Fitting a helical minibinder to a bacterial acetyltransferase

A site that mixes charged groups with nonpolar patches poses a double problem: a binder has to cover the greasy surfaces without stranding the charges beside them away from water or a partner. The site here, on a bacterial GCN5-related N-acetyltransferase, combines a polar helix, proline-containing loops and strands bearing both aromatic and charged side chains. The binder has 65 residues and three helices. Every structure and outcome below is computed, and nothing has been measured.

Target sequence: MSAAVIESERLRLRCWEPRDRAVLHAHCRDPEVMAYIGPVLDEQQADELLARQHRYLQEHGFCFWAVERKRDGALLGFCGLKPGAPDTPIADDVEIGWRFGREYWGRGYAREAAAASLAWGWRTLDAARIVAITVMQNQRSWRLMERLGMHRVAGGDFDHPAVPDGSPLKRAILYAIDRPDEIPR

Starting binder: SKLERAVLRILKKMPESEKEDLRRVYERLKEKFLARNGRTGNVTREERVELLMAAMYEMFYDNFI

A model of the two together, with the target as the first chain:
Amino acid sequence: MSAAVIESERLRLRCWEPRDRAVLHAHCRDPEVMAYIGPVLDEQQADELLARQHRYLQEHGFCFWAVERKRDGALLGFCGLKPGAPDTPIADDVEIGWRFGREYWGRGYAREAAAASLAWGWRTLDAARIVAITVMQNQRSWRLMERLGMHRVAGGDFDHPAVPDGSPLKRAILYAIDRPDEIPR
Amino acid sequence: SKLERAVLRILKKMPESEKEDLRRVYERLKEKFLARNGRTGNVTREERVELLMAAMYEMFYDNFI
């Protein structure tokens, strides 16, 4: 049995392995996958993204996990938690995030992985809430946030300091979900 | 400058472990920048500020902006 950090009905969320590199690179070179994130990544940029997940795991005990489908071992993308970006209103929060290969969209995988990540967060961390950010144009993403039970934070929009002025990605919208009274298993 | 102040503010609030990642990304971007311009050695202060902002952008893109 593969060593999973989080399991769901169809998915294993696990630590990254060397064999995942080629699939991650392919997803990061796909302009539809990257449409509301930034430019597509070259090989070095995608390797830096992966290195950051290893550092987050070492320092915090969580990262964006590799999402493996149980039935065939396919790497679908990533989903999990990270610390909030510095110099933002969410710097002290835990963020949830995901990115899936285009061929895996529309099958409920992102929702399943994200729900399992939230449940893991409530069991493992002391966070009073978990947040997500995106841009208004990314309807697929914030609609998923709503299906997960997250709500748009009134007055929570902010200009992301690391995004260049004039970018259509500059203005972040903020969603949050509060820690439940009873922690889901 | 305005950009320089933004870079300094982010750096002030960045955890030390993230500064190590930033340095690695910055050096890669600096190397590419110099090669494209047929140069070696150092960049100007304004070039350094722009390269640092670009590096920060790469680091904080791993989610949805």

Each mutant is built on the running best, initially the starting binder, and compared with it. Edits always refer to the binder.

The first mutant, Y57E, replaces a tyrosine in the third helix that lies against the target's Ala162, Val163 and Pro164. It is a far poorer predicted binder. No reliable pose emerges, but a charged carboxylate is probably a poor substitute for a ring on this nonpolar loop.

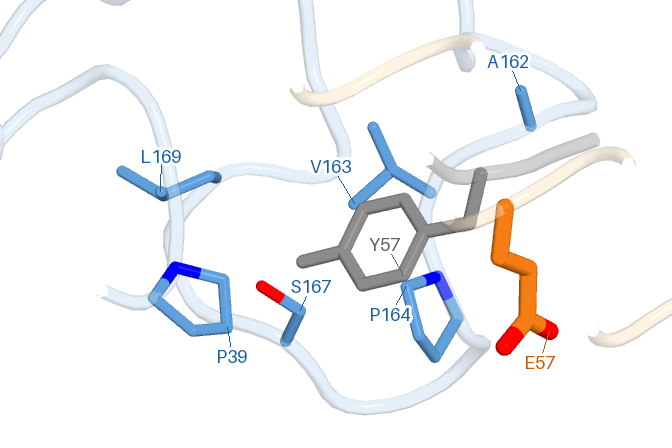
Y57E near target Pro39 and Ala162 to Pro164, with the old side chain in gray, the new one in orange and target residues in blue. Each close-up shows one of several predicted models, with close polar atoms joined by dashes; the text goes by what most predictions agree on, which may be fewer bonds.

Next door, M56Y changes a methionine that only grazes target Ala162. The result is a poorer predicted binder, and its placement is uncertain. A rigid ring may not fit where a flexible chain does.

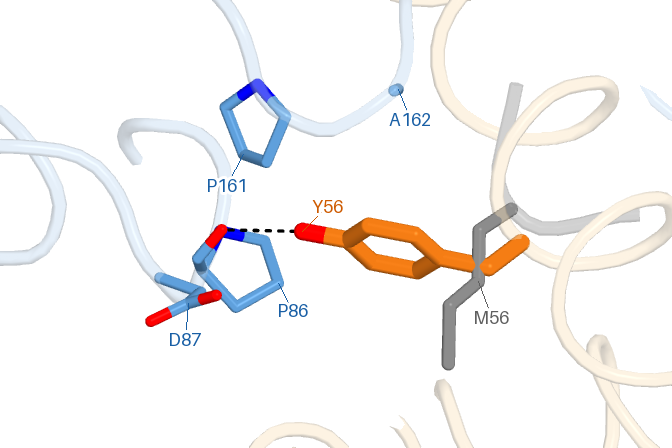
M56Y with target Pro86, Asp87, Pro161 and Ala162.

In the second helix, R28Y replaces an arginine that rests on target Gln44. This mutant is a far better predicted binder and becomes the running best. Tyr28 hydrogen-bonds to target Asp42 and lies across Asp42, Gln44 and Gln45, while binder Ser17 and Glu18 gain hydrogen bonds to target Arg55 and Tyr56, respectively. Tyrosine likely suits this polar patch by offering a broad face and a hydroxyl together.

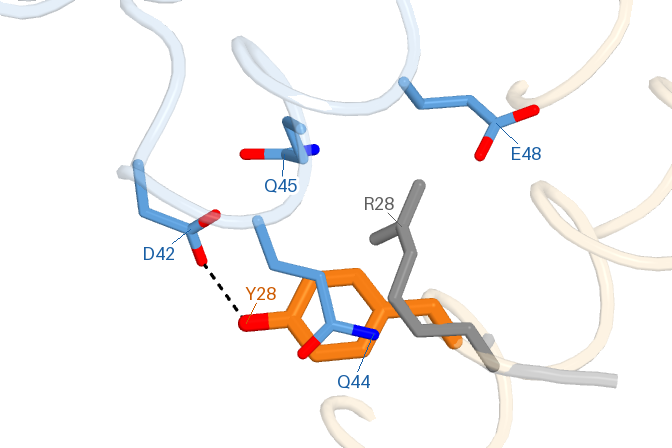
R28Y with target Asp42, Gln44, Gln45 and Glu48.

One mutant combines E58A, N63D and I65K. Beforehand, Glu58 touches target Leu41 and hydrogen-bonds to Gln45, Asn63 meets target Phe64 and Lys82 and hydrogen-bonds to Glu95, and Ile65 pairs backbones with target Trp98. The combination is a far poorer predicted binder, without a dependable pose. Asp63 might repel target Glu95, but no single edit can be blamed.

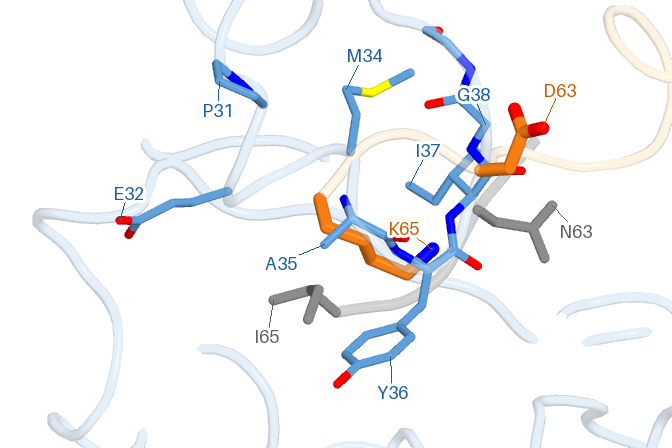
I65K and N63D, with the mutant overlaid on the earlier design's pose, and target residues including Met34 to Pro39.

M56V returns to the methionine that skims target Ala162. It yields a far poorer predicted binder. Val56 does sit against Ala162, yet binder Arg9, Ile10 and Lys13 lose packing against target Asp87 or Pro161. Since tyrosine also fares worse here, methionine may help hold the binder's own helices in position.

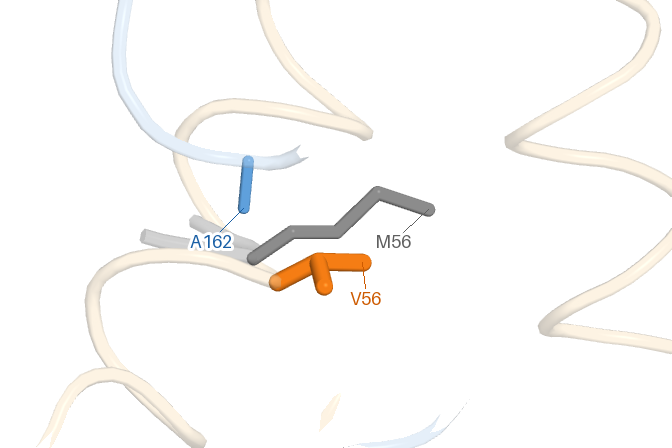
M56V beside target Ala162.

M14Q alters a methionine in the loop after the first helix, where it contacts target Pro86. The mutant is a far poorer predicted binder and cannot be placed with confidence. Glutamine is similar in size, so the loss of nonpolar character is the likelier cause.

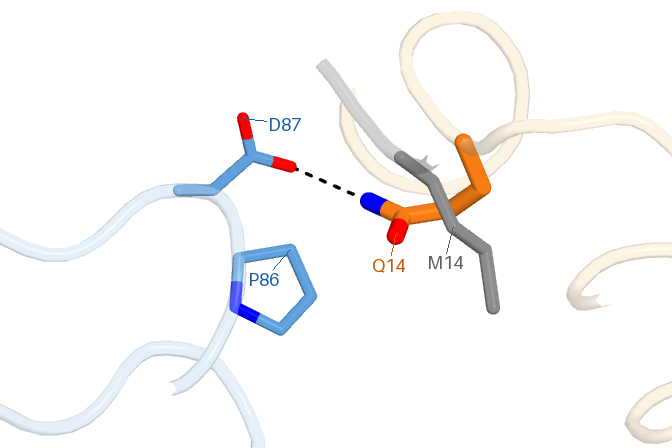
M14Q with target Pro86 and Asp87.

E18R, Y28F and F60Y come together. Glu18 forms a salt bridge with target Arg55 and a hydrogen bond with Tyr56, Tyr28 bonds to target Asp42, and Phe60 covers target Ala85 and Pro86. This is a far poorer predicted binder, with no trustworthy pose. Arginine facing arginine and the missing hydroxyl at position 28 are both plausible costs, though their effects cannot be separated.

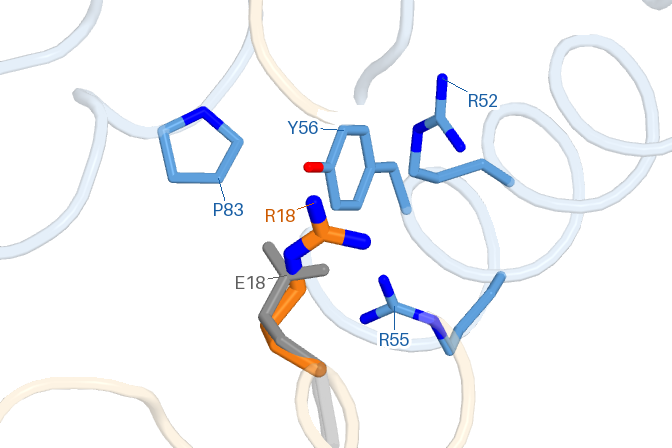
E18R, with the mutant overlaid on the earlier design's pose, near target Arg52, Arg55 and Tyr56.

M53H exchanges a third-helix methionine that leans on target Ala162. A far better predicted binder results, and it takes over as the running best. His53 hydrogen-bonds to the backbone of target Pro161 and spreads over Ala162, Val163 and Pro164. Even a nonpolar loop has polar backbone groups, and histidine appears to serve both aspects of this one.

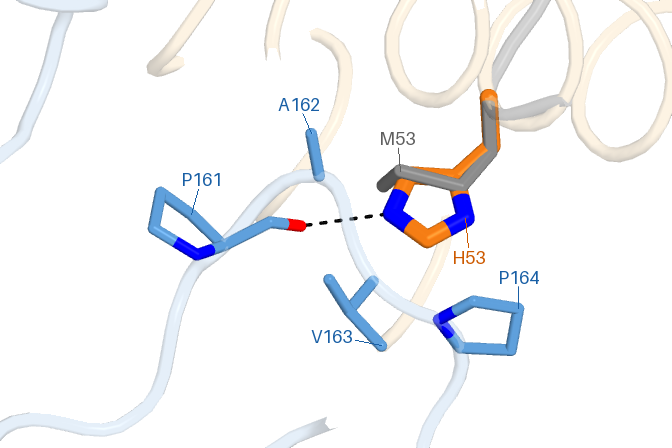
M53H along target Pro161 to Pro164.

Y57V edits a tyrosine that now hydrogen-bonds to the backbone of target Ile37 and spans two target loops, touching Ile37 to Pro39 as well as Val163 and Pro164. The mutant is a far poorer predicted binder, and its pose is unresolved. With glutamate and valine both costly, the position seems to need tyrosine's reach, and perhaps its hydroxyl, beyond mere greasiness.

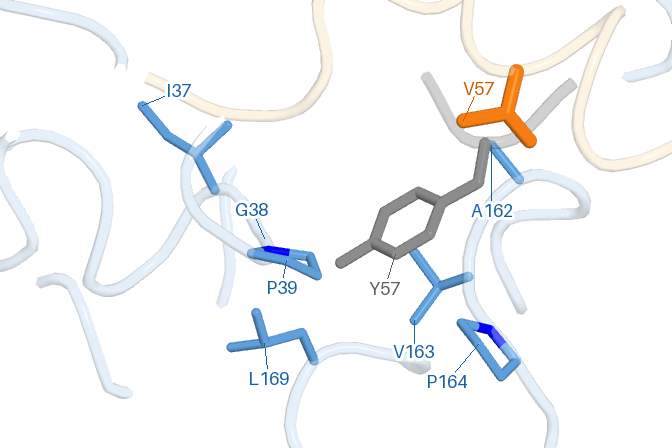
Y57V with target Ile37 to Pro39 and Ala162 to Pro164.

N63S shortens an asparagine that touches target Phe64, hydrogen-bonds to Glu95 and pairs backbones with Trp98. Predicted binding is about the same, so the edit is not kept. Ser63 retains only the contact with target Phe64, while the binder's own Phe64 picks up target Glu95, which may offset the losses.

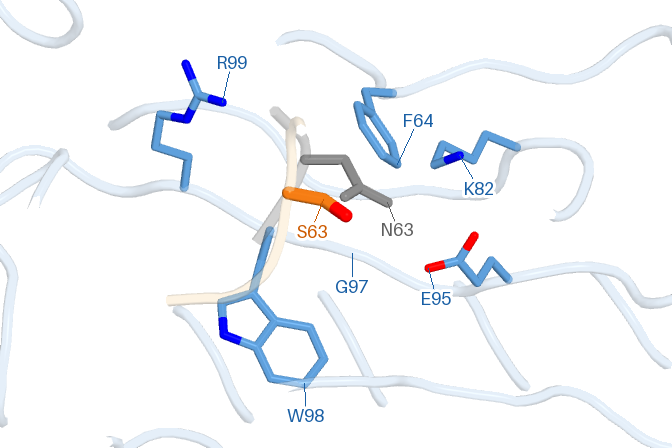
N63S among target Phe64, Lys82, Glu95 and Trp98.

F60Y, now alone, adds a hydroxyl to the ring lying on target Ala85 and Pro86. The mutant is a comparable predicted binder, and the running best stands. Tyr60 covers the same residues, suggesting that the ring is what counts. This also points suspicion toward E18R or Y28F in the earlier combination.

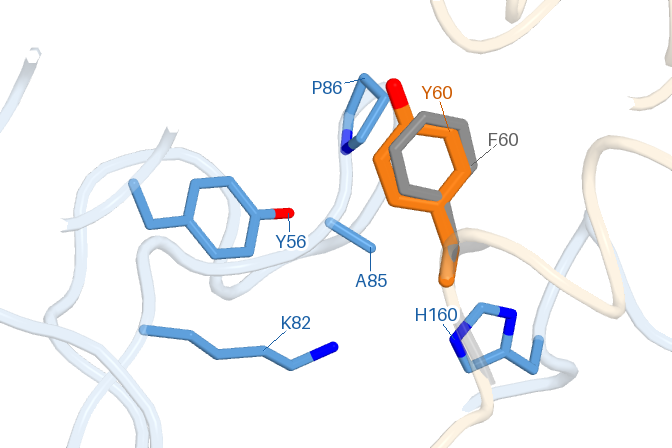
F60Y with target Ala85, Pro86 and nearby residues.

D62Y removes an aspartate that makes a salt bridge with target Arg52 and, through its backbone, a hydrogen bond to Arg99. It is neither a better nor a poorer predicted binder, and Asp62 stays. Tyr62 settles against target Phe64 and Lys82, apparently trading a charge pair for packing of similar worth.

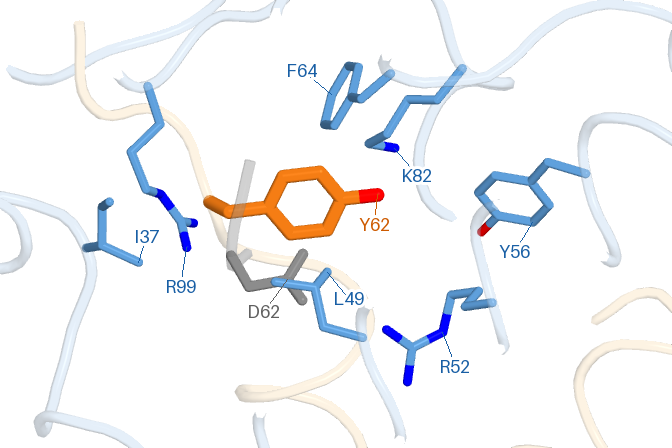
D62Y among target Arg52, Phe64, Lys82 and Arg99.

Another mutant carries K2N, E58A and N63R. Lys2 pairs with target Asp165, Glu58 contacts target Leu41 and Gln45, and Asn63 engages target Phe64, Glu95 and Trp98. It is a poorer predicted binder. Asn2 has no lasting contact, Ala58 just brushes target Arg52, and Arg63 lies against target Lys82, Glu95 and Ile133. E58A appears in two unfavorable combinations, which makes it a suspect, although neither isolates it.

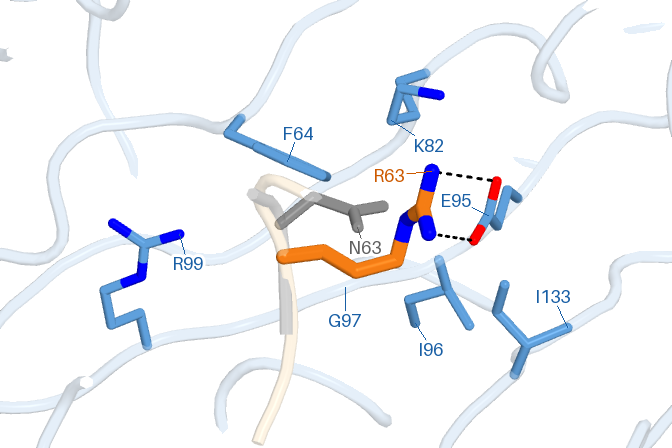
N63R among target Lys82, Glu95 and Ile133.

A6T, Y61M and N63S are made together. Ala6 has no lasting target contact, and Asn63 has the partners just described. Tyr61 touches target Ile37, His160, Val163 and Leu169, hydrogen-bonding to the Leu169 backbone. The mutant is a better predicted binder, and all three edits are carried forward. Thr6 reaches target Pro161, Met61 lies along target Ile37, Gly38, Pro39 and Leu41, and Ser63 hydrogen-bonds to target Lys82 and Glu95 while touching Ile133. Because N63S alone changes little, the gain probably involves one or both of the other edits, possibly in concert with serine.

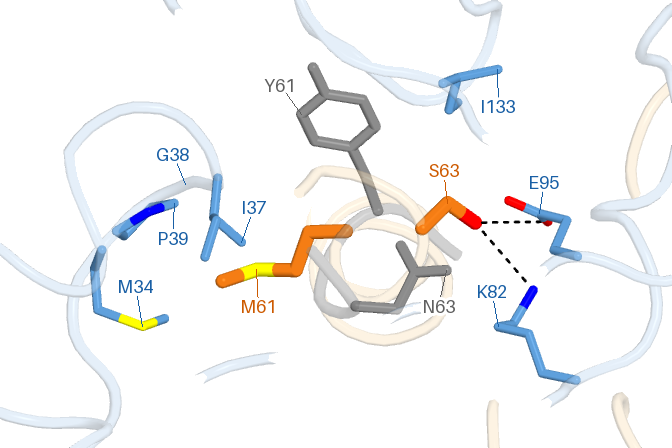
Y61M and N63S with target Ile37 to Pro39, Lys82, Glu95 and Ile133.

K2E reverses the charge of the lysine paired with target Asp165. This gives a similar predicted binder and is not adopted. Glu2 finds no steady partner, so the salt bridge seems to contribute little, as is common near a mobile chain end.

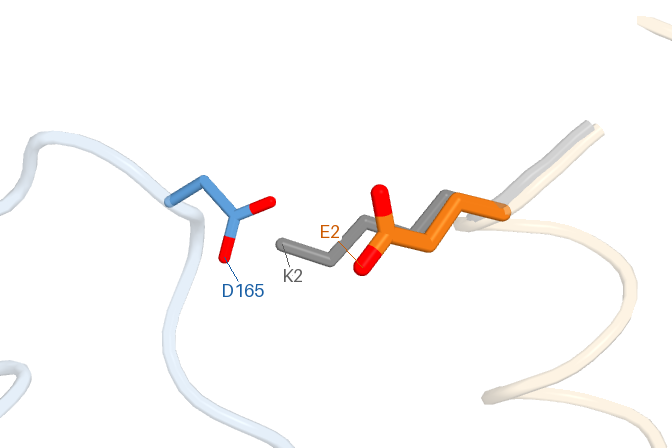
K2E with target Asp165.

I65L changes the terminal isoleucine, which nestles against target Gly97, Trp98 and Met145 while its backbone bonds to Ile133, Thr134, Asn138 and Ser141. Predicted binding is essentially unchanged, and Ile65 remains. Leucine keeps all of these contacts except the bond to Thr134, so the pocket appears to accept either shape.

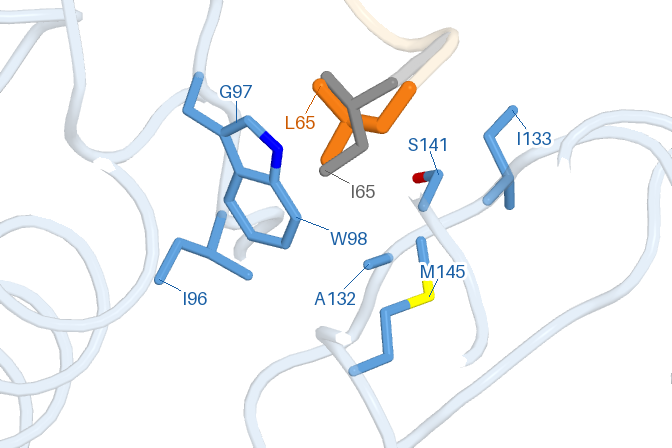
I65L among target Gly97, Trp98, Ile133 and Met145.

The overall best design carries A6T, R28Y, M53H, Y61M and N63S. It is a far better predicted binder than the start, and its interface is modelled with confidence.

Final binder: SKLERTVLRILKKMPESEKEDLRRVYEYLKEKFLARNGRTGNVTREERVELLHAAMYEMFMDSFI

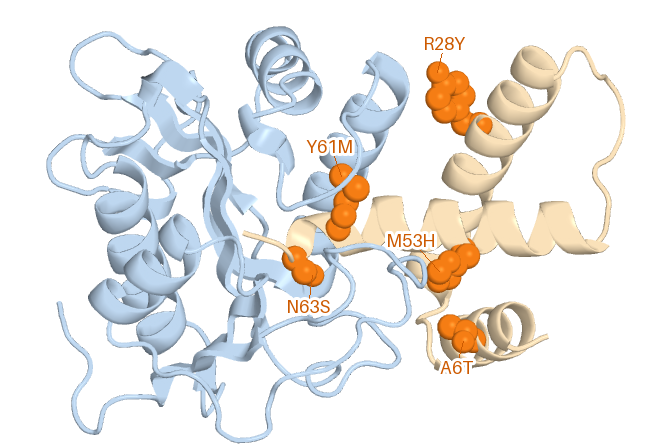
The final complex, with the target in pale blue, the binder in pale orange and side chains that differ from the start as orange spheres.

Against this target, the predictions most clearly favor rings that pack and hydrogen-bond at once: binder Tyr28 at target Asp42, His53 on the target loop around Pro161, and Tyr57 between that loop and target Ile37. They also favor methionine at binder positions 14 and 56, while phenylalanine or tyrosine serves at 60 and isoleucine or leucine at 65. Thr6, a flexible Met61 and a small polar Ser63 are supported only as a set.

Complementary charges line the rest of the modelled interface, with binder Arg9 and Lys13 facing target Asp87, and binder Glu18 and Asp21 facing target Arg55. None of these is tested alone, and the salt bridges at binder positions 2 and 62 can be given up with little predicted effect. The predictions argue against a small or acidic residue at 57, glutamine at 14, and valine or tyrosine at 56. More tentatively, they discourage trimming Glu58 or placing like charges opposite target Arg55 and Glu95.